A binder for this site has to cover nonpolar side chains on exposed β-strands while also satisfying the arginines and acidic residues of the helices around them. Burying the former is generally favorable, but burying a charge without a partner is costly. The target is a Protein NO VEIN C-terminal domain-containing protein from Luteibacter yeojuensis, and the binder is a 123-residue nanobody. All structures and outcomes here are computed, and none is measured.

Target sequence: MLTASGRSILSLADPVARMRRTIFDYIELVKPPWLSSAHRGRLNITMYVEPALRQTLHEAGLIDGEDAEAVAFWDALSAKARGLRDDLKLRTGRVGERLTIERERERTGQAPEWKSIYSDADGFDVLSVVDATDLSRLRIEVKATTDRERGSFHVTANEWAQAVSGQPYIFHLWVLSGENPILRVVNVDDIKPHVPKNFGAGLWESVCIPFDRFP

Starting nanobody: QVQLQESGGGLVQAGGSLRLSCTASGRTLSSYFVGWFRQAPGKEREFVATVLFAIGYTDYADSVKGRFTISRDNAKNTVYLQMNSLKPEDTAVYYCAATRIARGYSPSDYDYWGQGTQVTVSS

A model of the two together, with the target as the first chain:
């Protein structure tokens, strides 16, 4: 039976998995001062850790690793920093982000950058290009749900500020309720009617939008 | 309110090239995904390519990647489909279509349609 972390008996035999578990247990025991910043992404941690720990994280493939287990490691620290036992919404969001990464690689032939696993400051999740031959940067915000009829997503003031900045920006809305994920690619102009008119000028922090507005 | 008119269809030998155009009237295409579908005799209409007019975001069906290129001209309110390395299997009526939200590759996801233009690829 898998735990909330998704660890299996086979992962206990894997040397990398054991190293990652040892690092996690060490962090839980020591509770370093930077742990409180884990919810903001791994970049906010890797810039402040002492060199010995940084080297250990590197050897465990946790600095640049984008495999599911590496992402889960950092998301588990993020949940702990926020006092949460588990963050199902964050995990659902990561599934959508990985699907976007895979789709953008196929669409463009280019490796997209997964920004959201490194920092919450960018105001979007994935950096891609508009076309395989036009390498103009494309910012993609990813939202995901397991239930289209009852699910909603949030757009933060920072995300909206980036969306209306004049740089190419789109939304990927994923529905993950079946064996085949369903994507809606939505232009900023079609999100705009759902957003308060002050464009994140400090009058609002986020808006909640139902997924079923994008059938 | 959006009227789409295709042009550029015709007969071409396998391995050849053809360029389709789709011009919109009634409204500008700036907020639209504009794309191409095709329908071979006895088959369902299938997705070919789309572009988000405002930013140049494109997507293609696997069967045409590397051979077909979609582009747009904002000044002319026009979308082009450059079709290279044509095969007999590309023979179909090609339809221009427009929608505000790209909801998938189904014809039911698109709101406005042109009348179609015939492309025939001889072997």

Numbering runs sequentially along each chain, without an antibody scheme. Each variant is built from, and compared with, the parent, meaning the best design so far.

R100N changes the binder's Arg100, in CDR3, which lies against the target's Asp190 and forms a salt bridge with it. With R100N, the binder is predicted to hold the target less firmly. Asn100 hardly reaches Asp190, so the likely cause is the loss of a long, positive side chain beside that carboxylate. Arg100 stays.

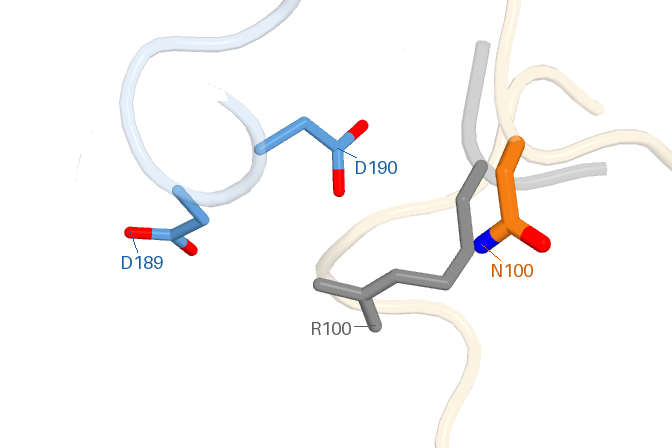
R100N near target Asp189 and Asp190, with the old side chain gray, the new one orange and target residues blue. Only one of the repeated predictions is pictured each time, with dashes for its possible hydrogen bonds; the discussion ignores those that don't recur across predictions.

G56S/I101Y alters Gly56 in CDR2, which grazes target Val130 and Asp131, and Ile101 in CDR3, which rests on target Phe214. In predicted binding, the pair leaves the binder about on par with the parent. Ser56 remains peripheral, while Tyr101 meets target Arg184, Val186, Asp190, Phe214 and Pro215 and makes a backbone hydrogen bond with Val185. Binder Tyr57 gains hydrogen bonds to target Glu104 and His172, but its CDR2 neighbors Leu52, Ile55 and Thr58 lose interactions. Gains and losses may cancel, and neither substitution is kept.

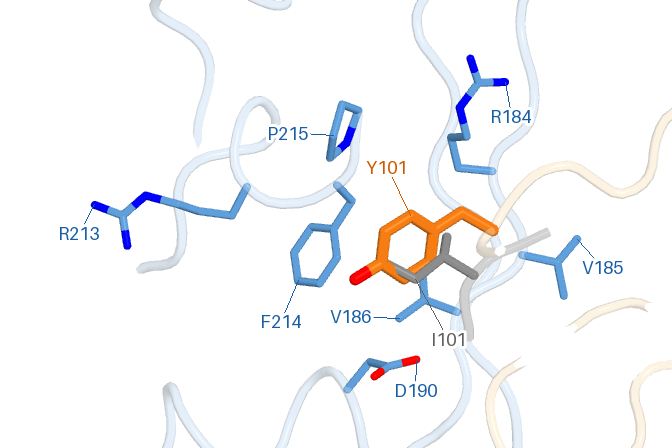
I101Y among target Arg184, Val186, Asp190, Phe214 and Pro215.

Y57R replaces the CDR2 tyrosine nestled against target Arg107, Leu138, Ile170 and Val185. The bottom line is much poorer predicted binding. The variant cannot be placed reliably on the target, so its contacts are unknown. A positive charge probably suits neither the nonpolar patch nor the adjacent arginine.

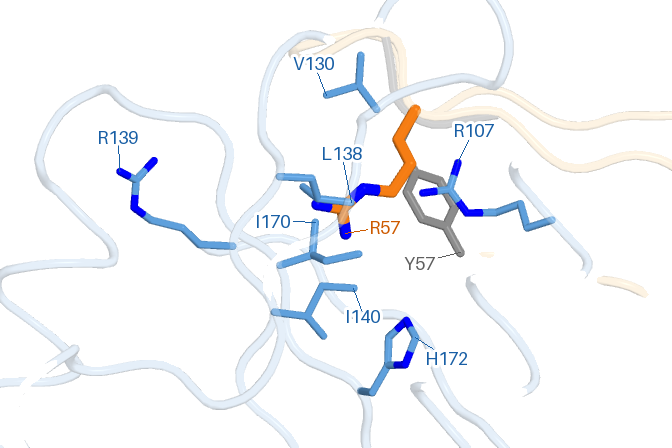
Y57R laid onto the parent's pose, near target Arg107, Leu138 and Ile170.

Y57V/R103Y changes the same tyrosine along with the binder's Arg103, a CDR3 residue that leans on target Arg184 and hydrogen-bonds to it through the backbone. Following these substitutions, the modelled complex shows severely impaired binding, and no dependable arrangement emerges. Valine may be too small to stand in for the ring, although either substitution could be responsible.

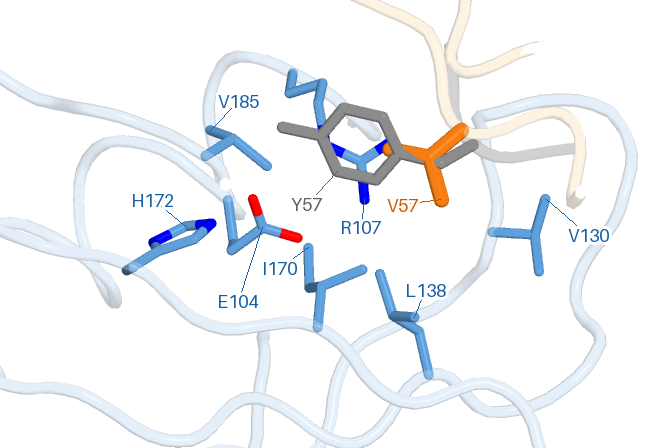
Y57V with target Arg107, Leu138, Ile170 and Val185.

F33Y/R100G adds a hydroxyl to Phe33 in CDR1, which sits on target Val185, and removes the side chain paired with target Asp190. With both, the binder is expected to hold the target far less firmly, and its position becomes uncertain. Losing the salt bridge plausibly contributes, as with R100N, but the effect of the hydroxyl cannot be separated out.

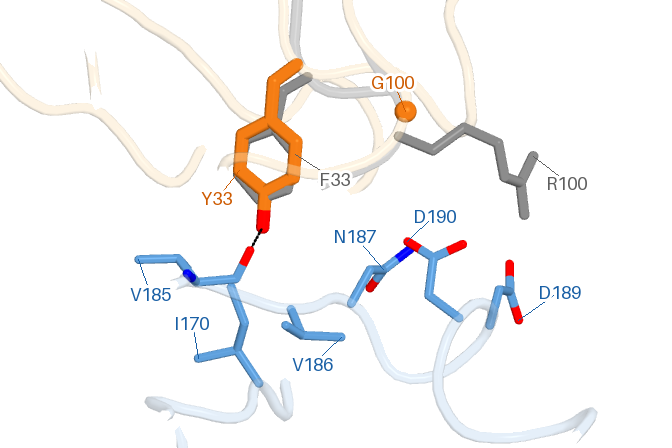
F33Y/R100G with target Val185, Asn187 and Asp190.

F33L on its own exchanges the ring over target Val185 for a smaller, branched side chain. This presumably makes the binder far inferior to the parent in binding, and the prediction settles on no clear complex. Since leucine is also nonpolar, the size or flat shape of phenylalanine seems to matter.

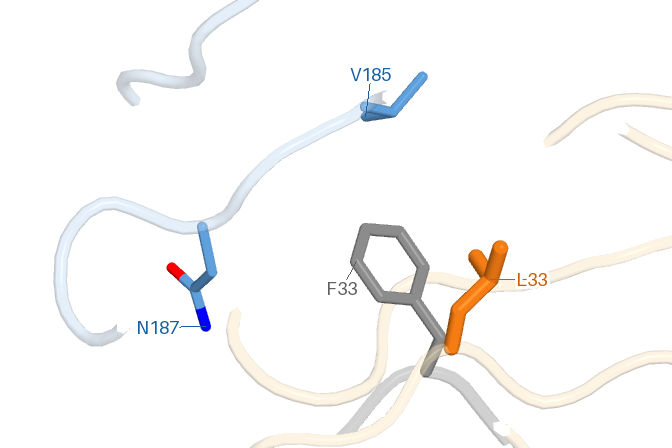
F33L beside target Val185 and Asn187.

D59Y/R103W changes Asp59 in CDR2, which forms a salt bridge with the target's Arg103 and touches its Arg107, and the binder's own Arg103, which lies against target Arg184. The computed result is much poorer binding, with no trustworthy structure. Removing an acid from between arginines could be costly, as could accommodating tryptophan, and this variant does not distinguish the two.

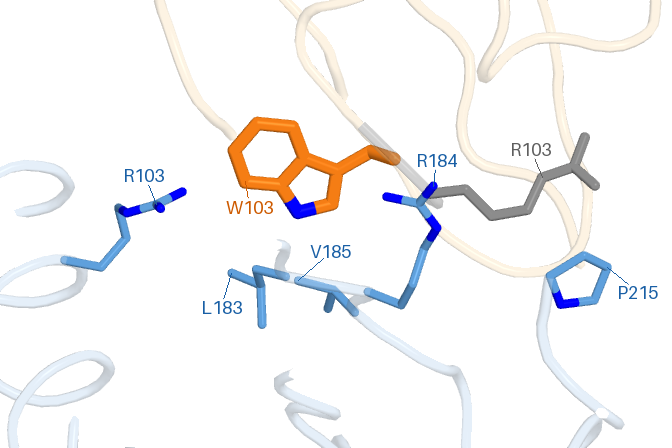
Binder R103W near target Arg103, Leu183, Arg184 and Pro215.

L52G strips away the CDR2 side chain that rests on target Asn187. Following L52G, predicted binding is greatly impaired, and the nanobody finds no convincing orientation. Glycine may both leave a gap and loosen the loop. The starting design is still the parent.

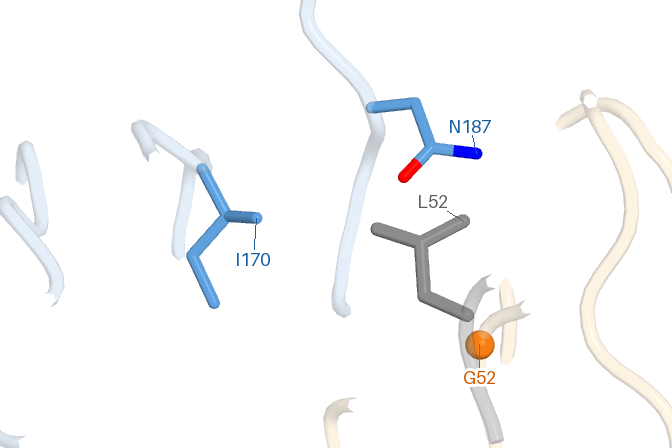
L52G with target Ile170 and Asn187.

A102I/R103K alters adjacent CDR3 residues: Ala102, whose backbone hydrogen-bonds to that of target Val185, and Arg103, the partner of target Arg184. With this pair, the binder is predicted to hold the target more firmly. Ile102 keeps the backbone bond and adds side-chain contact with Val185. Lys103 still lies against Arg184, though without the hydrogen bond in this model, and binder Ile101 loses touch with target Phe214. The added nonpolar contact is a plausible cause, but the substitutions arrive together. This variant becomes the parent.

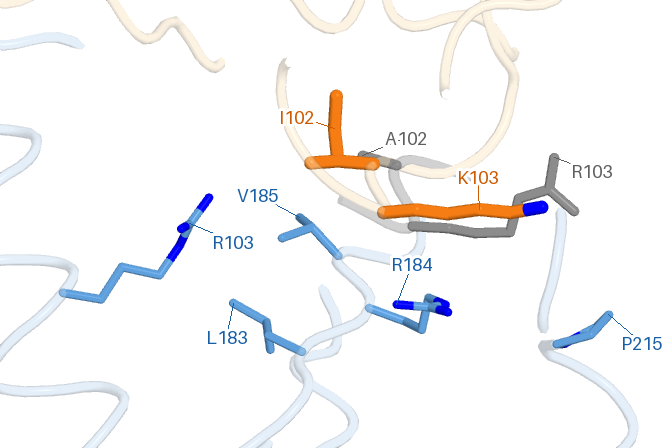
A102I/R103K with target Leu183, Arg184 and Val185.

I102V trims one carbon from the isoleucine now covering target Val185. In modelled binding, this makes the binder inferior to the parent. Val102 retains the backbone bond but loses the side-chain contact, and binder Tyr57 touches Val185 instead. The extra reach of isoleucine therefore appears useful, and Ile102 stays.

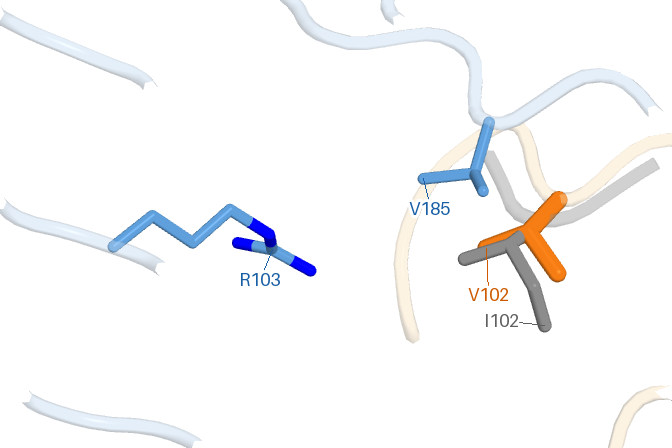
I102V near target Arg103 and Val185.

Y57H puts a smaller, more polar ring where the parent's Tyr57 meets target Arg107, Leu138 and Ile170. The bottom line is far poorer predicted binding, without a reliable placement. Together with the arginine and valine variants, this suggests that the patch needs a large, mostly nonpolar ring.

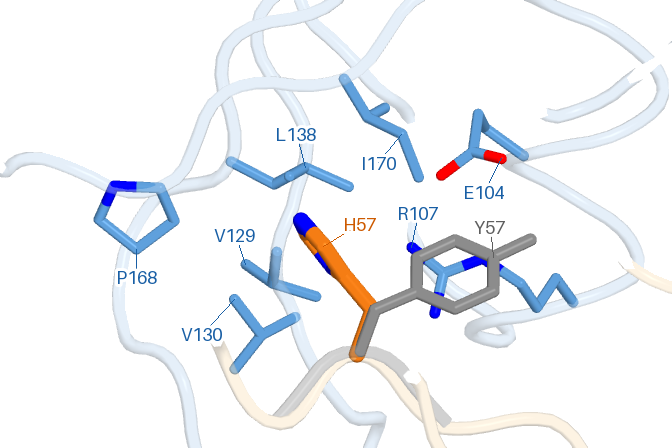
Y57H laid onto the parent's pose, near target Arg107, Leu138 and Ile170.

R100N/G104A again replaces the arginine paired with target Asp190 and adds a methyl group to CDR3 Gly104, which has no consistent target contact. Following these changes, the computed complex shows sharply impaired binding and no well-defined geometry. The drop is larger than for R100N alone, so alanine may disturb the loop, although the parent also differs.

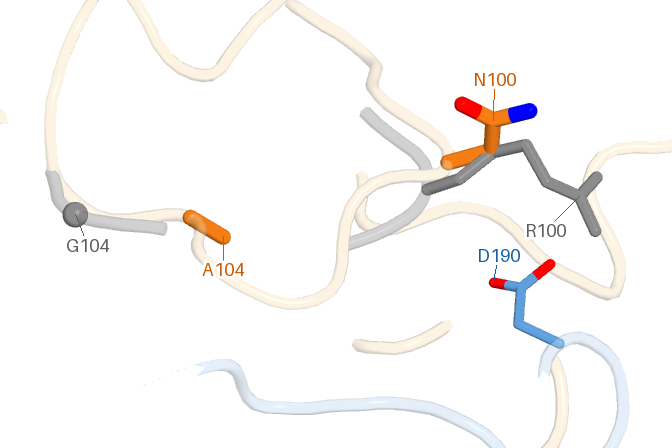
R100N/G104A laid onto the parent's pose, beside target Asp190.

I101Y, now alone, replaces an isoleucine that in this parent touches target Arg184. With I101Y, the binder is expected to hold the target more firmly. Tyr101 spreads across target Arg184, Val186 and Phe214 and hydrogen-bonds to the backbone of Pro215, which probably explains the gain. Its earlier neutral showing came with G56S and different residues at 102 and 103, so the benefit seems to depend on context. This variant becomes the parent.

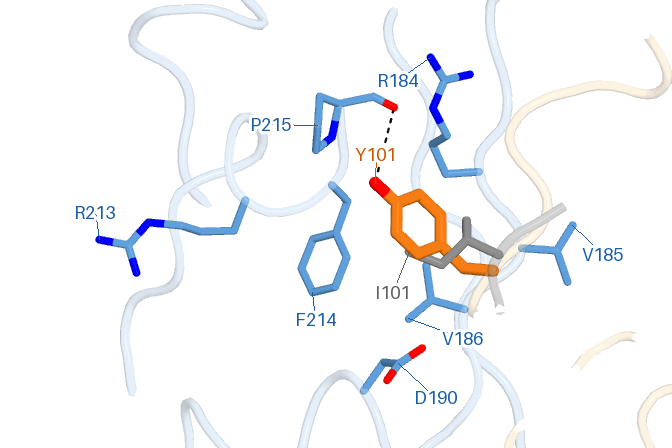
I101Y with target Arg184, Val186, Phe214 and Pro215.

Y105E puts an acid in place of CDR3 Tyr105, which hydrogen-bonds to the target's Arg103. In predicted binding, the variant is roughly level with the parent. Glu105 forms no lasting contact despite the opposite charge nearby, which suggests that the original hydrogen bond contributes little. Tyr105 is retained.

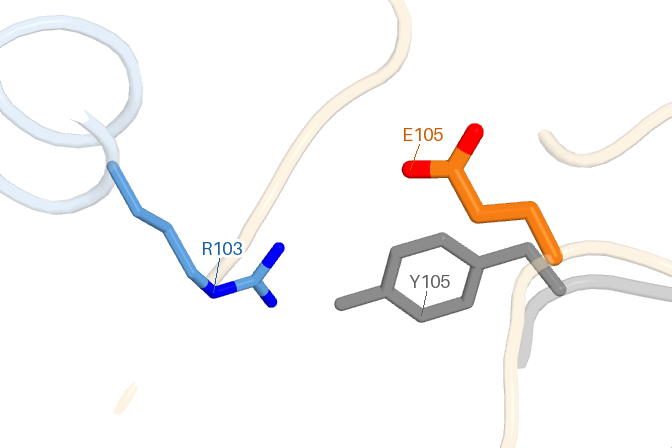
Y105E beside target Arg103.

Y101G removes the ring that engages target Arg184, Val186, Phe214 and Pro215. The result is poorer modelled binding. The Gly101 backbone finds hydrogen bonds to target Asn187 and Asp190, while binder Ile102 leaves target Val185 for Arg184 and Phe214, giving up its backbone bond. The loop apparently rearranges without making up for the missing ring, so Tyr101 stays.

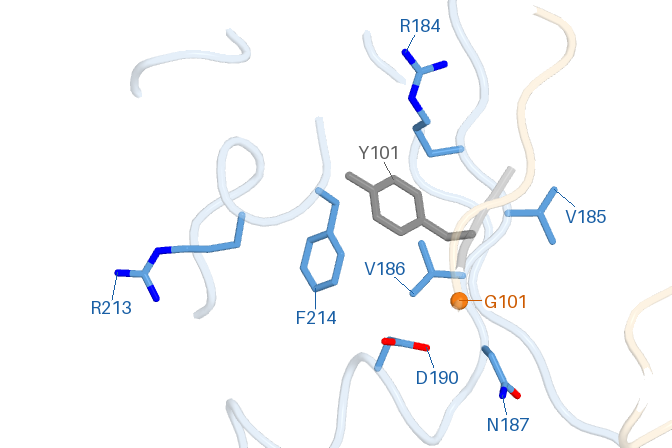
Y101G among target Arg184, Val185, Asn187, Asp190 and Phe214.

The best design overall carries I101Y/A102I/R103K. It is predicted to bind far better than the starting nanobody, and its interface is modelled with confidence.

Final nanobody: QVQLQESGGGLVQAGGSLRLSCTASGRTLSSYFVGWFRQAPGKEREFVATVLFAIGYTDYADSVKGRFTISRDNAKNTVYLQMNSLKPEDTAVYYCAATRYIKGYSPSDYDYWGQGTQVTVSS

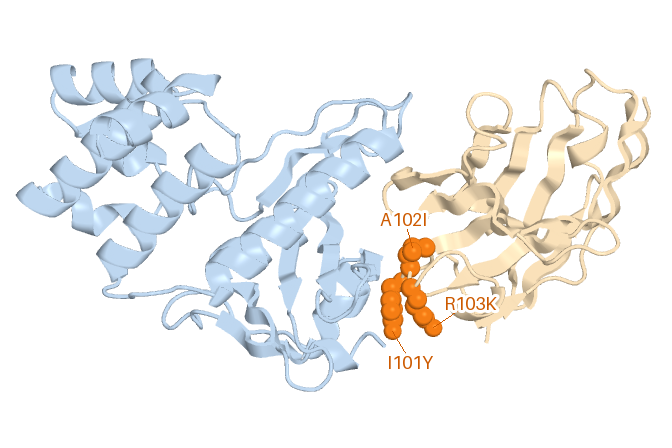
The final complex, with the target pale blue, the binder pale orange and the side chains that differ from the start as orange spheres.

The predictions favor a binder whose CDR3 covers the target strand from Arg184 to Val186. That means tyrosine at 101 to reach target Phe214 and Pro215, and isoleucine at 102 to add nonpolar contact to a backbone hydrogen bond with target Val185. Lysine at 103 fits alongside them, whereas aromatics there appear only in double substitutions that fare badly. Outside CDR3, the models prefer Phe33 over target Val185, Leu52 against target Asn187, and Tyr57 on the patch formed by target Arg107, Leu138 and Ile170.

Among the charged contacts, they favor Arg100 opposite target Asp190 and, less certainly, Asp59 opposite target Arg103, while binder position 105 tolerates glutamate. They argue against shrinking the nonpolar side chains at 33, 52, 101 and 102, putting a charged or smaller residue at 57, or removing the positive charge at 100.